# Minibinder mutations against an acetyltransferase

Target acetyltransferase: MDATVGLFPPFTSDFGRSIRFGRNVFINSGCRFQDQGGLTIGDGALIGHNTVIATLNHAMDPARRADLEPAPVVIGKDVWIGSNSTVTPGVTIGDGAVIGAGSVVTRDIPAGTAAVGSPARVVREVLPG

Starting minibinder: MKIEDIEIYVEGNNALAVLEVDGDPVAASAALDDSDDEDSPVEVYDRKKNELLIVDGVPKGKVLRNRKRLVRAIRRAVEKYLKEEEERQ

Co-folded model of the target and the binder:
């Protein structure tokens, strides 16, 4: 893990070796990342408290493990994910996107846009000023 | 401190504000609840500096001048938006 990553406990992950961290990443406390399906977190990403990221589409039940479909999650550079959010398997959140607190992200979020809600909906562009 | 161009977006119980603070693009997020608690947290992110300014009502990173004015401006904009939405329905 790059020395520039700020990771605040408590933090849990299923394996920990399937997360690729960029530089200057900040992950606040209480986050839970299921990384078995692959998770990339870009440079400068800021992830708020108690955020869950899932990367497997099927049940975690050992009897069904052969049916699991890995679906990697990609968090772009300079993304802000507000606290208490959930990112579901296979989602890409583009560079510079903003996710409002309490959101459930079930579809890709375009770069430079803001999304909020459960399910999260893109509400505007937030291109750099 | 100059606060400009506040736009409010609400989905369910959550509000997102997009605005400019001293020319910097800023996003803020707040939960909408029935609480009378004035301290309900607003999270504030400076998108230019890539810096959290307020998390759970507590300042993080660099010192933010006039944070009370910023939080109040955001909350007033959210309240105005909600009243206008009720009137449209």
């Amino acid at each position: 893990m790059d020395a520039t990553v700020g990771l605040f406990p408590p933090f849990t992950s299923d394996f920990g070796r399937s997360i690729r961290f960029g530089r200057n990443v900040f992950i606040n406390s209480g986050c839970r990342f299921q990384d078995q399906g692959g998770l990339t977190i870009g440079d400068g990403a800021l992830i708020g408290h108690n955020t869950v990221i899932a990367t497997l589409n099927h049940a975690m039940d050992p009897a069904r493990r052969a049916d699991l479909e890995p679906a990697p999650v990609v968090i772009g550079k300079d993304v802000w994910i507000g606290s208490n959010s959930t990112v579901t398997p296979g989602v890409t959140i583009g560079d510079g996107a903003v996710i409002g607190a309490g959101s459930v992200v079930t579809r890709d979020i375009p770069a430079g846009t803001a999304a909020v809600g459960s399910p999260a909906r893109v509400v505007r562009e937030v291109l750099p000023g | 401190m100059k606060i400009e161009d506040i736009e409010i977006y609400v989905e369910g119980n959550n509000a997102l504000a997009v605005l400019e603070v001293d020319g910097d693009p800023v996003a803020a997020s707040a939960a909408l609840d029935d609480s009378d608690d004035e301290d309900s947290p607003v999270e504030v992110y400076d998108r230019k500096k890539n810096e959290l300014l307020i998390v759970d009502g507590v300042p993080k990173g660099k010192v933010l001048r006039n944070r009370k004015r910023l939080v109040r401006a955001i909350r007033r904009a959210v309240e105005k938006y909600l009243k206008e939405e009720e009137e449209r329905q």

All structures and binding effects here were computed, not measured, and may be mistaken.

## Step 1: lysine in place of Arg47

The binder's Lys47 variant was predicted to bind worse than the starting design, which remained the running best. Arg47, in a loop, had packed against target Val126 and hydrogen-bonded to its backbone. Lysine kept the charge, but the variant could not be placed reliably on the target.

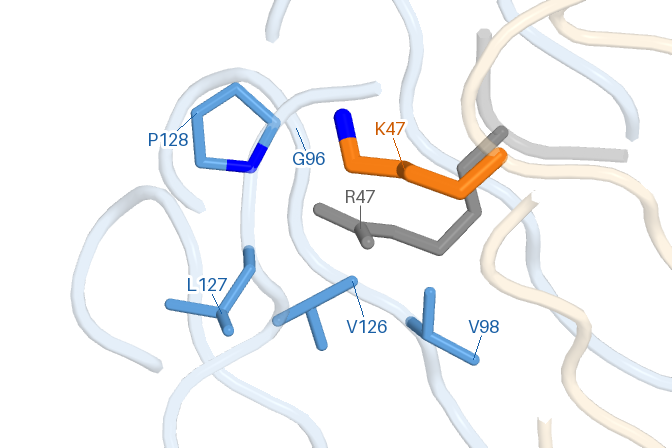
Lysine (orange) in place of Arg47 (gray), with target Gly96, Val126 and Leu127 (blue). Each close-up shows one of several predicted models, with close polar atoms joined by dashes; the discussion ignores those that don't recur across predictions.

## Step 2: lysine in place of Glu7

With Lys7, binding was expected to weaken sharply. Glu7, on the first strand, had formed a salt bridge with target Arg124. No dependable pose emerged, but the reversal probably set two positive charges against each other.

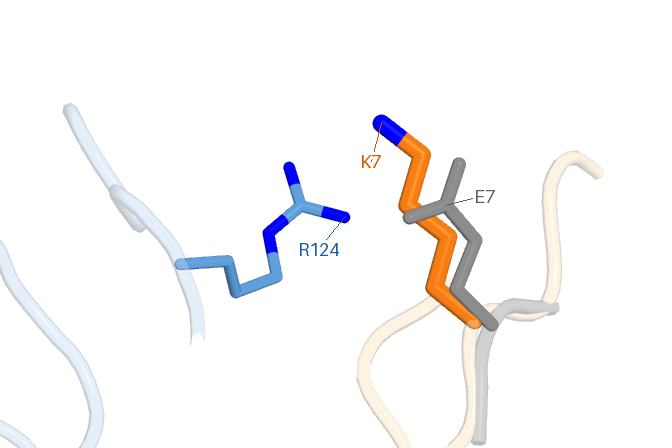
Lysine in place of Glu7, laid onto the earlier pose, with target Arg124.

## Step 3: asparagine in place of Asp56

Predicted affinity was lower for the Asn56 variant. Loop residue Asp56 had hydrogen-bonded to target His49. A neutral amide may have partnered histidine less well than a carboxylate, though the new contacts were uncertain.

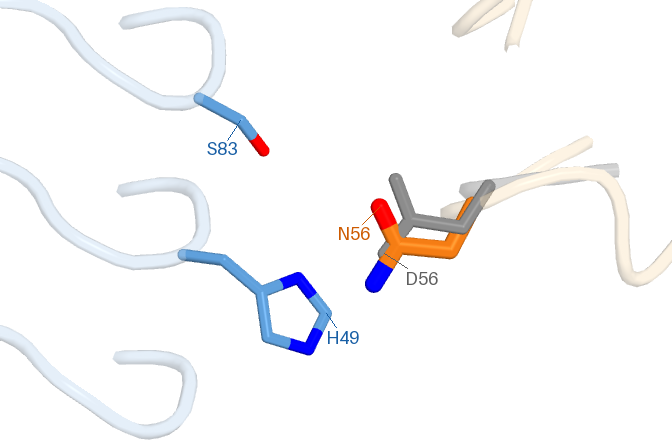
Asparagine in place of Asp56, with target His49 and Ser83.

## Step 4: glutamate in place of Arg47, arginine in place of Glu51, aspartate in place of Leu52

This variant's modelled binding was inferior to the running best's, and its pose was unresolved. Arg47 had held target Val126, Glu51 had grazed target Leu46, and Leu52 had packed against target Phe26, Leu46 and Trp80. A charge in that hydrophobic patch was one plausible cost.

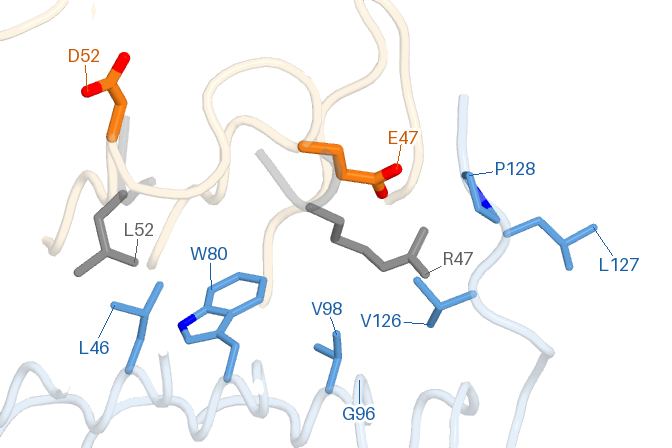
Glutamate in place of Arg47 and aspartate in place of Leu52, with target Leu46, Trp80 and Val126.

## Step 5: phenylalanine in place of Tyr9, alanine in place of Val18, methionine in place of Leu52

Together, these mutations were predicted to weaken binding greatly. Tyr9 had rested on target Val123 and Arg124, Val18 on that same arginine, and Leu52 on the hydrophobic patch. Packing may have loosened at several points, but there was no trustworthy structure to show it.

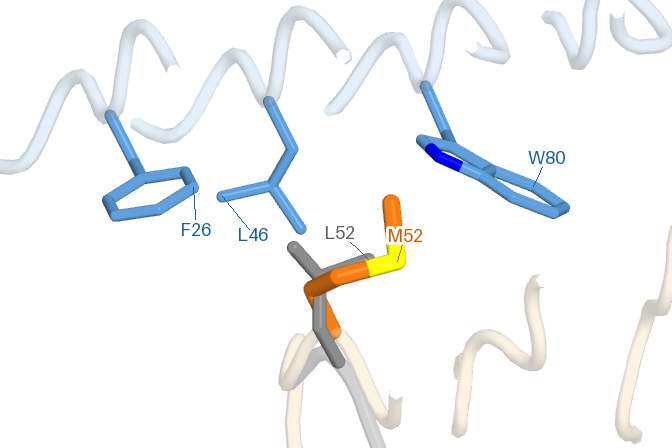
Methionine in place of Leu52, laid onto the earlier pose, with target Phe26, Leu46 and Trp80.

## Step 6: tyrosine in place of Ser29

Computed affinity was far lower with Tyr29. On the third strand, Ser29 had fitted against target Gly100 and Ala101, hydrogen-bonding to the latter's backbone. The variant found no clear placement, perhaps because the ring lacked room.

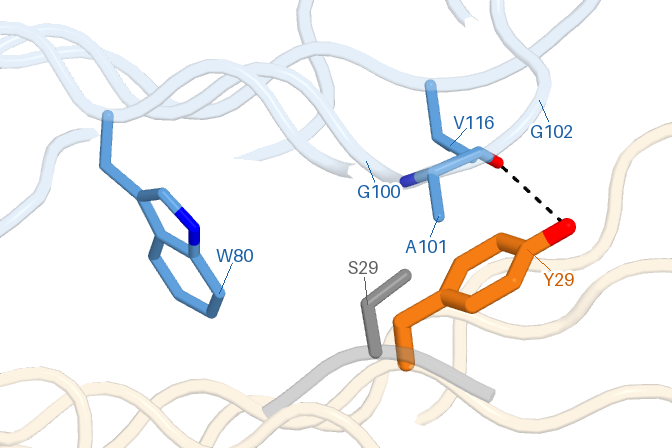
Tyrosine in place of Ser29, with target Trp80, Gly100 and Ala101.

## Step 7: tryptophan in place of Asn14, tyrosine in place of Leu16, isoleucine in place of Tyr45

Against the running best, predicted binding was far poorer. Asn14 had contacted target Gly102, and Leu16 target Val116. Tyr45 had covered target Leu46, Trp80 and Val98 and hydrogen-bonded to the backbone of target Asp78. With the pose uncertain, crowding and loss of that ring were both possible causes.

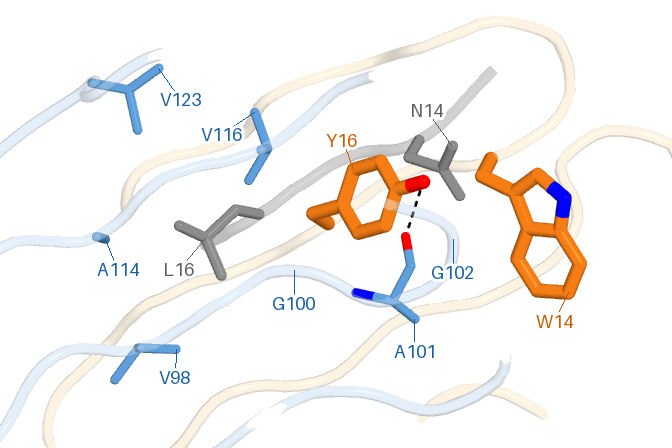
Tyrosine in place of Leu16 and tryptophan in place of Asn14, with target Gly102 and Val116.

## Step 8: valine in place of Ala31

With Val31, binding was expected to strengthen, and the variant became the running best. Ala31 had made no lasting contact, whereas valine reached target Ala101, probably filling a small gap with its extra methyl groups. Binder Asn14 also gained packing against target Gly117.

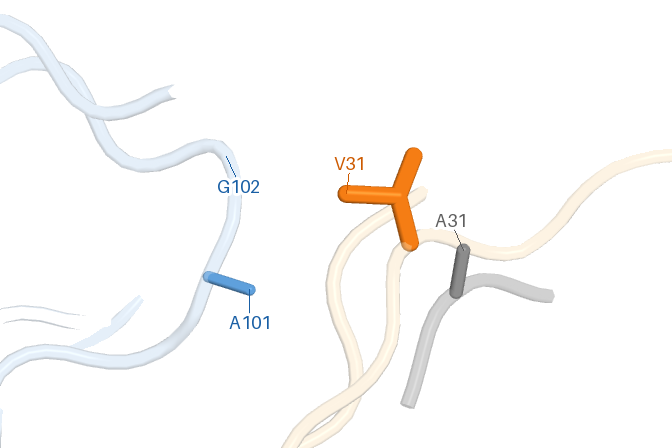
Valine in place of Ala31, with target Ala101 and Gly102.

## Step 9: serine in place of Pro25, leucine in place of Glu51, isoleucine in place of Leu52

Predicted affinity fell far below the running best's, with no reliable pose. Pro25 had contacted target Gly129, Glu51 had brushed target Leu46, and Leu52 had occupied the hydrophobic patch. Isoleucine's branching may have fitted poorly there, but its effect was not isolated.

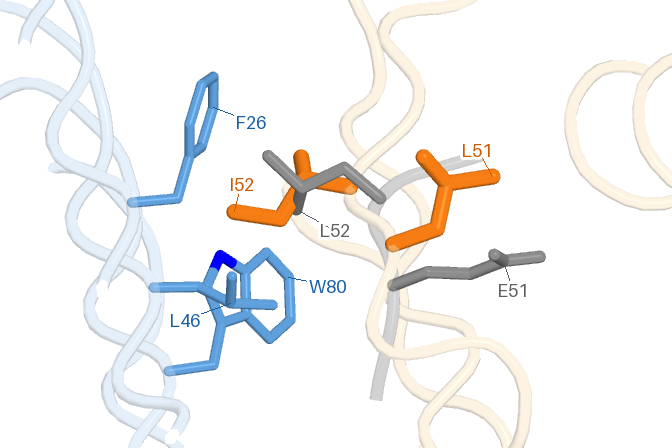
Isoleucine in place of Leu52 and leucine in place of Glu51, with target Phe26, Leu46 and Trp80.

## Step 10: tryptophan in place of Tyr45

The Trp45 variant's modelled binding was much worse. Tyr45, on the fourth strand, had lain against target Leu46 and Trp80. The larger indole may not have fitted, although its position could not be established.

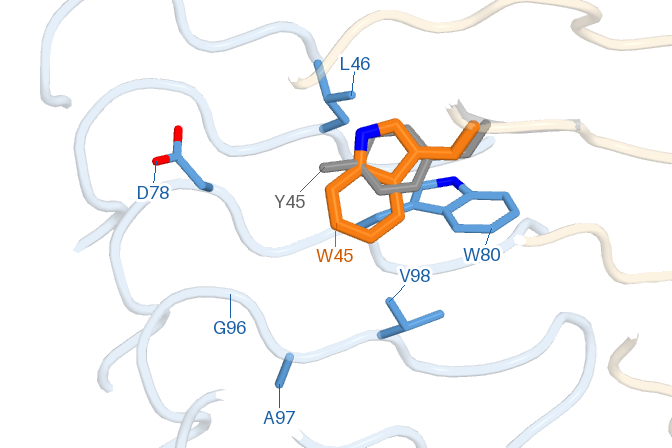
Tryptophan in place of Tyr45, with target Leu46, Asp78 and Trp80.

## Step 11: phenylalanine in place of Ala30, lysine in place of Arg47, alanine in place of Arg67

These mutations were predicted to strengthen binding, and all three were carried forward. Lys47 kept the packing on target Val126 but hydrogen-bonded to the target backbone at Gly96 instead of Leu127. Position 30 still only grazed target Ala101, and helix position 67 made no steady contact before or after. The contacts did not explain the gain, and Lys47 alone had fared worse in step 1.

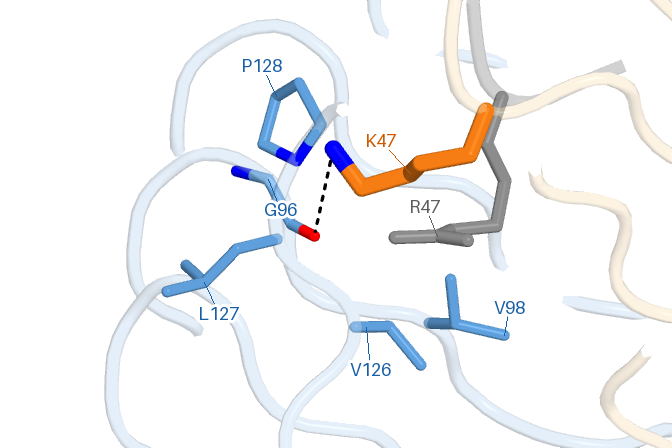
Lysine in place of Arg47, with target Gly96, Val126 and Leu127.

## Step 12: phenylalanine in place of Asn14

Computed affinity was much lower with Phe14. On the second strand, Asn14 had hydrogen-bonded to the backbone of target Ala101 and touched target Val116 and Gly117. Phenylalanine lay against target Ala101 and Gly102, but its ring could not supply the hydrogen bond, which probably mattered.

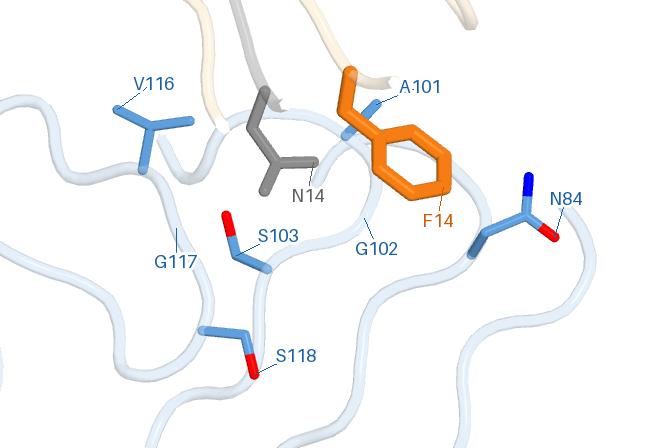
Phenylalanine in place of Asn14, with target Ala101, Gly102, Val116 and Gly117.

## Step 13: glutamine in place of Glu43

The Gln43 variant was far inferior in predicted binding. Glu43 had packed against target Trp80 and Ser83, hydrogen-bonding to the serine's side chain and backbone. That arrangement may need both carboxylate oxygens as acceptors, though glutamine's contacts remained undetermined.

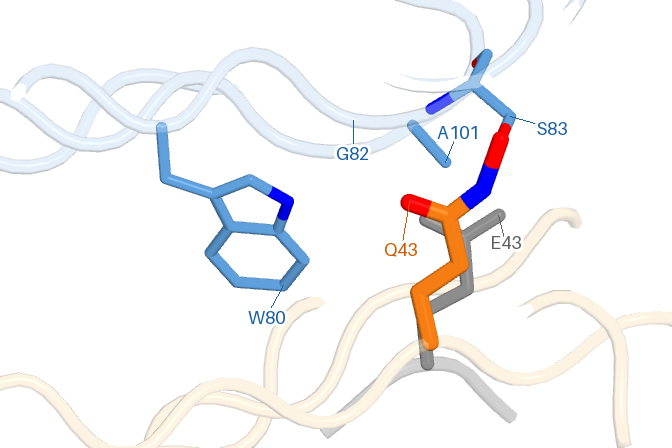
Glutamine in place of Glu43, with target Trp80 and Ser83.

## Step 14: asparagine in place of Glu51

With Asn51, binding was expected to weaken greatly. Both side chains only brushed target Leu46, so local contacts offered no explanation. Binder Asp56 lost its hydrogen bond to target His49, suggesting an indirect effect.

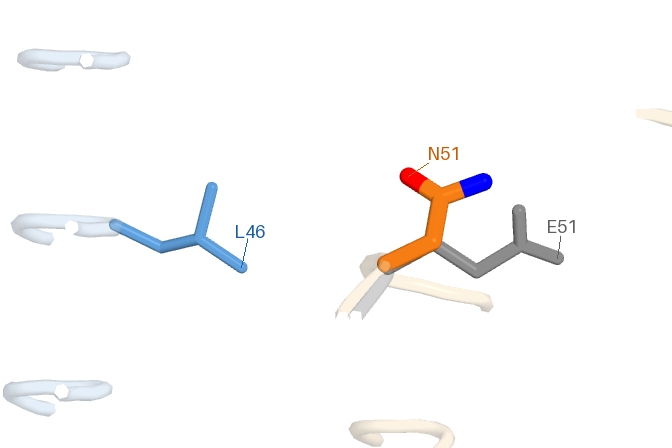
Asparagine in place of Glu51, with target Leu46.

## Step 15: valine in place of Tyr9, aspartate in place of Val31, phenylalanine in place of Tyr45

Predicted affinity was far lower, and the binder's placement was doubtful. Tyr9 had covered target Val123 and Arg124, Val31 had lightly touched target Ala101 and Gly102, and Tyr45 had met target Leu46, Trp80 and Val98. A lost ring, an added charge or a missing hydroxyl could each have contributed.

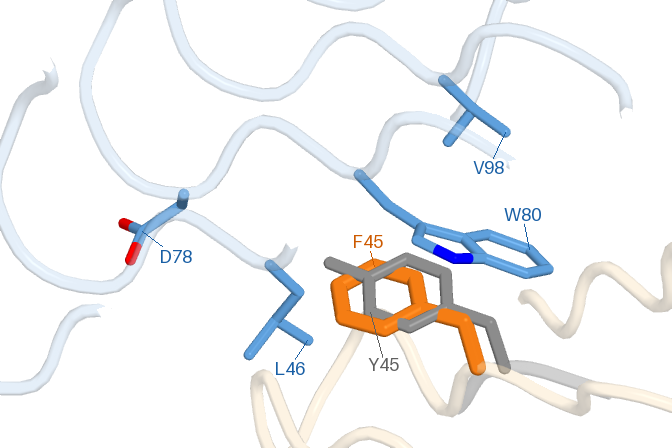
Phenylalanine in place of Tyr45, with target Leu46, Asp78, Trp80 and Val98.

## Step 16: glutamate in place of Pro25

The Glu25 variant's modelled binding was superior, making it the running best. Pro25 had skimmed target Gly129. Glutamate formed a salt bridge with target Arg124, packed against target Val126 and Leu127, and hydrogen-bonded to the latter's backbone, so both reach and charge probably helped. Binder Lys47 moved its hydrogen bond from target Gly96 to the Leu127 backbone and gained packing there.

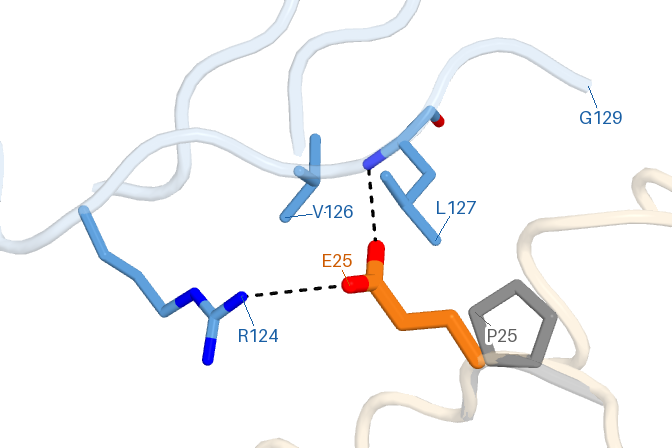
Glutamate in place of Pro25, with target Arg124, Val126, Leu127 and Gly129.

## Step 17: serine in place of Asn14

With Ser14, binding was predicted to weaken. Serine kept the hydrogen bond to the backbone of target Ala101 and added one to target Ser103, but lost the bond to target Gly102 and packing on target Gly102 and Gly117, perhaps being too short. Binder Asp56 gained a hydrogen bond to target Asn28, while Glu25 lost contact with target Val126 and Lys47 its bond to target Leu127.

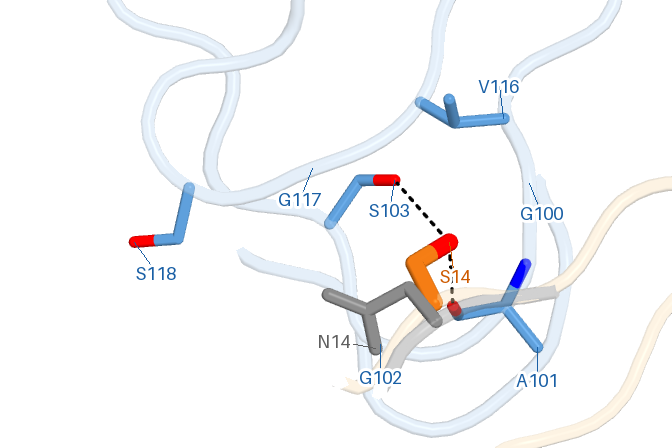
Serine in place of Asn14, with target Ala101, Gly102, Ser103 and Gly117.

## Step 18: phenylalanine in place of Glu11, glutamine in place of Asn50, asparagine in place of Asp56

Computed affinity was far below the running best's, with no convincing pose. Glu11 had formed a salt bridge with target Arg121, Asn50 had hydrogen-bonded to target Asp78 and the target's Gly44 backbone, and Asp56 to target His49. Disturbing any of these polar contacts could have been costly.

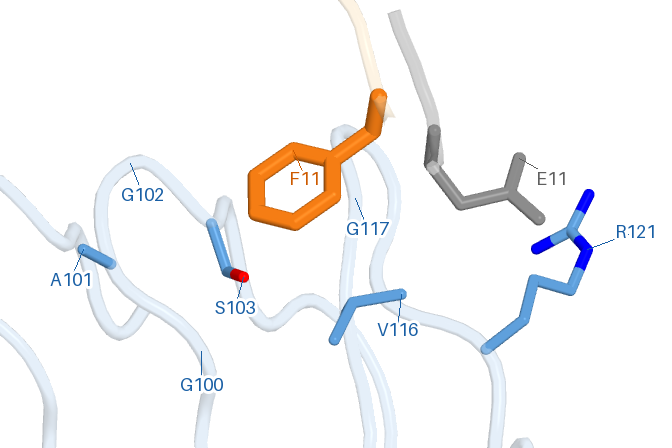
Phenylalanine in place of Glu11, with target Val116, Gly117 and Arg121.

## The final design and what the predictions favored

The overall best carried Glu25, Phe30, Val31, Lys47 and Ala67, and was predicted to bind far better than the start, with a confidently modelled interface.

Final minibinder: MKIEDIEIYVEGNNALAVLEVDGDEVAASFVLDDSDDEDSPVEVYDKKKNELLIVDGVPKGKVLRNAKRLVRAIRRAVEKYLKEEEERQ

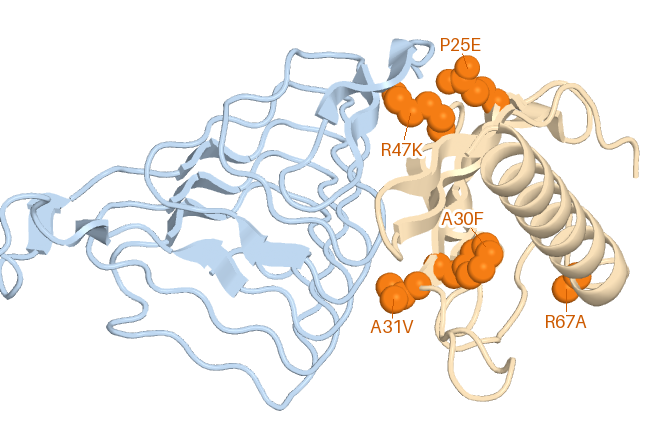
The final complex, with the target pale blue, the binder pale orange and side chains differing from the start as orange spheres.

The predictions favored binder Tyr45 and Leu52 on the hydrophobic patch around target Leu46 and Trp80, with Tyr9, Leu16 and Val18 packing along target Val116, Val123 and Arg124. Acidic side chains suited the polar sites: Glu7 and Glu25 at target Arg124, Glu11 at target Arg121, Glu43 at target Ser83 and Asp56 at target His49. The target loop around Ala101 preferred compact binder residues, with Asn14 and Ser29 bonding to its backbone and Val31 adding packing.

On the binder, the predictions argued against aromatic rings at positions 14 and 29, serine at 14, tryptophan at 45, a positive charge at 7, and amides in place of the acids at 43, 51 and 56.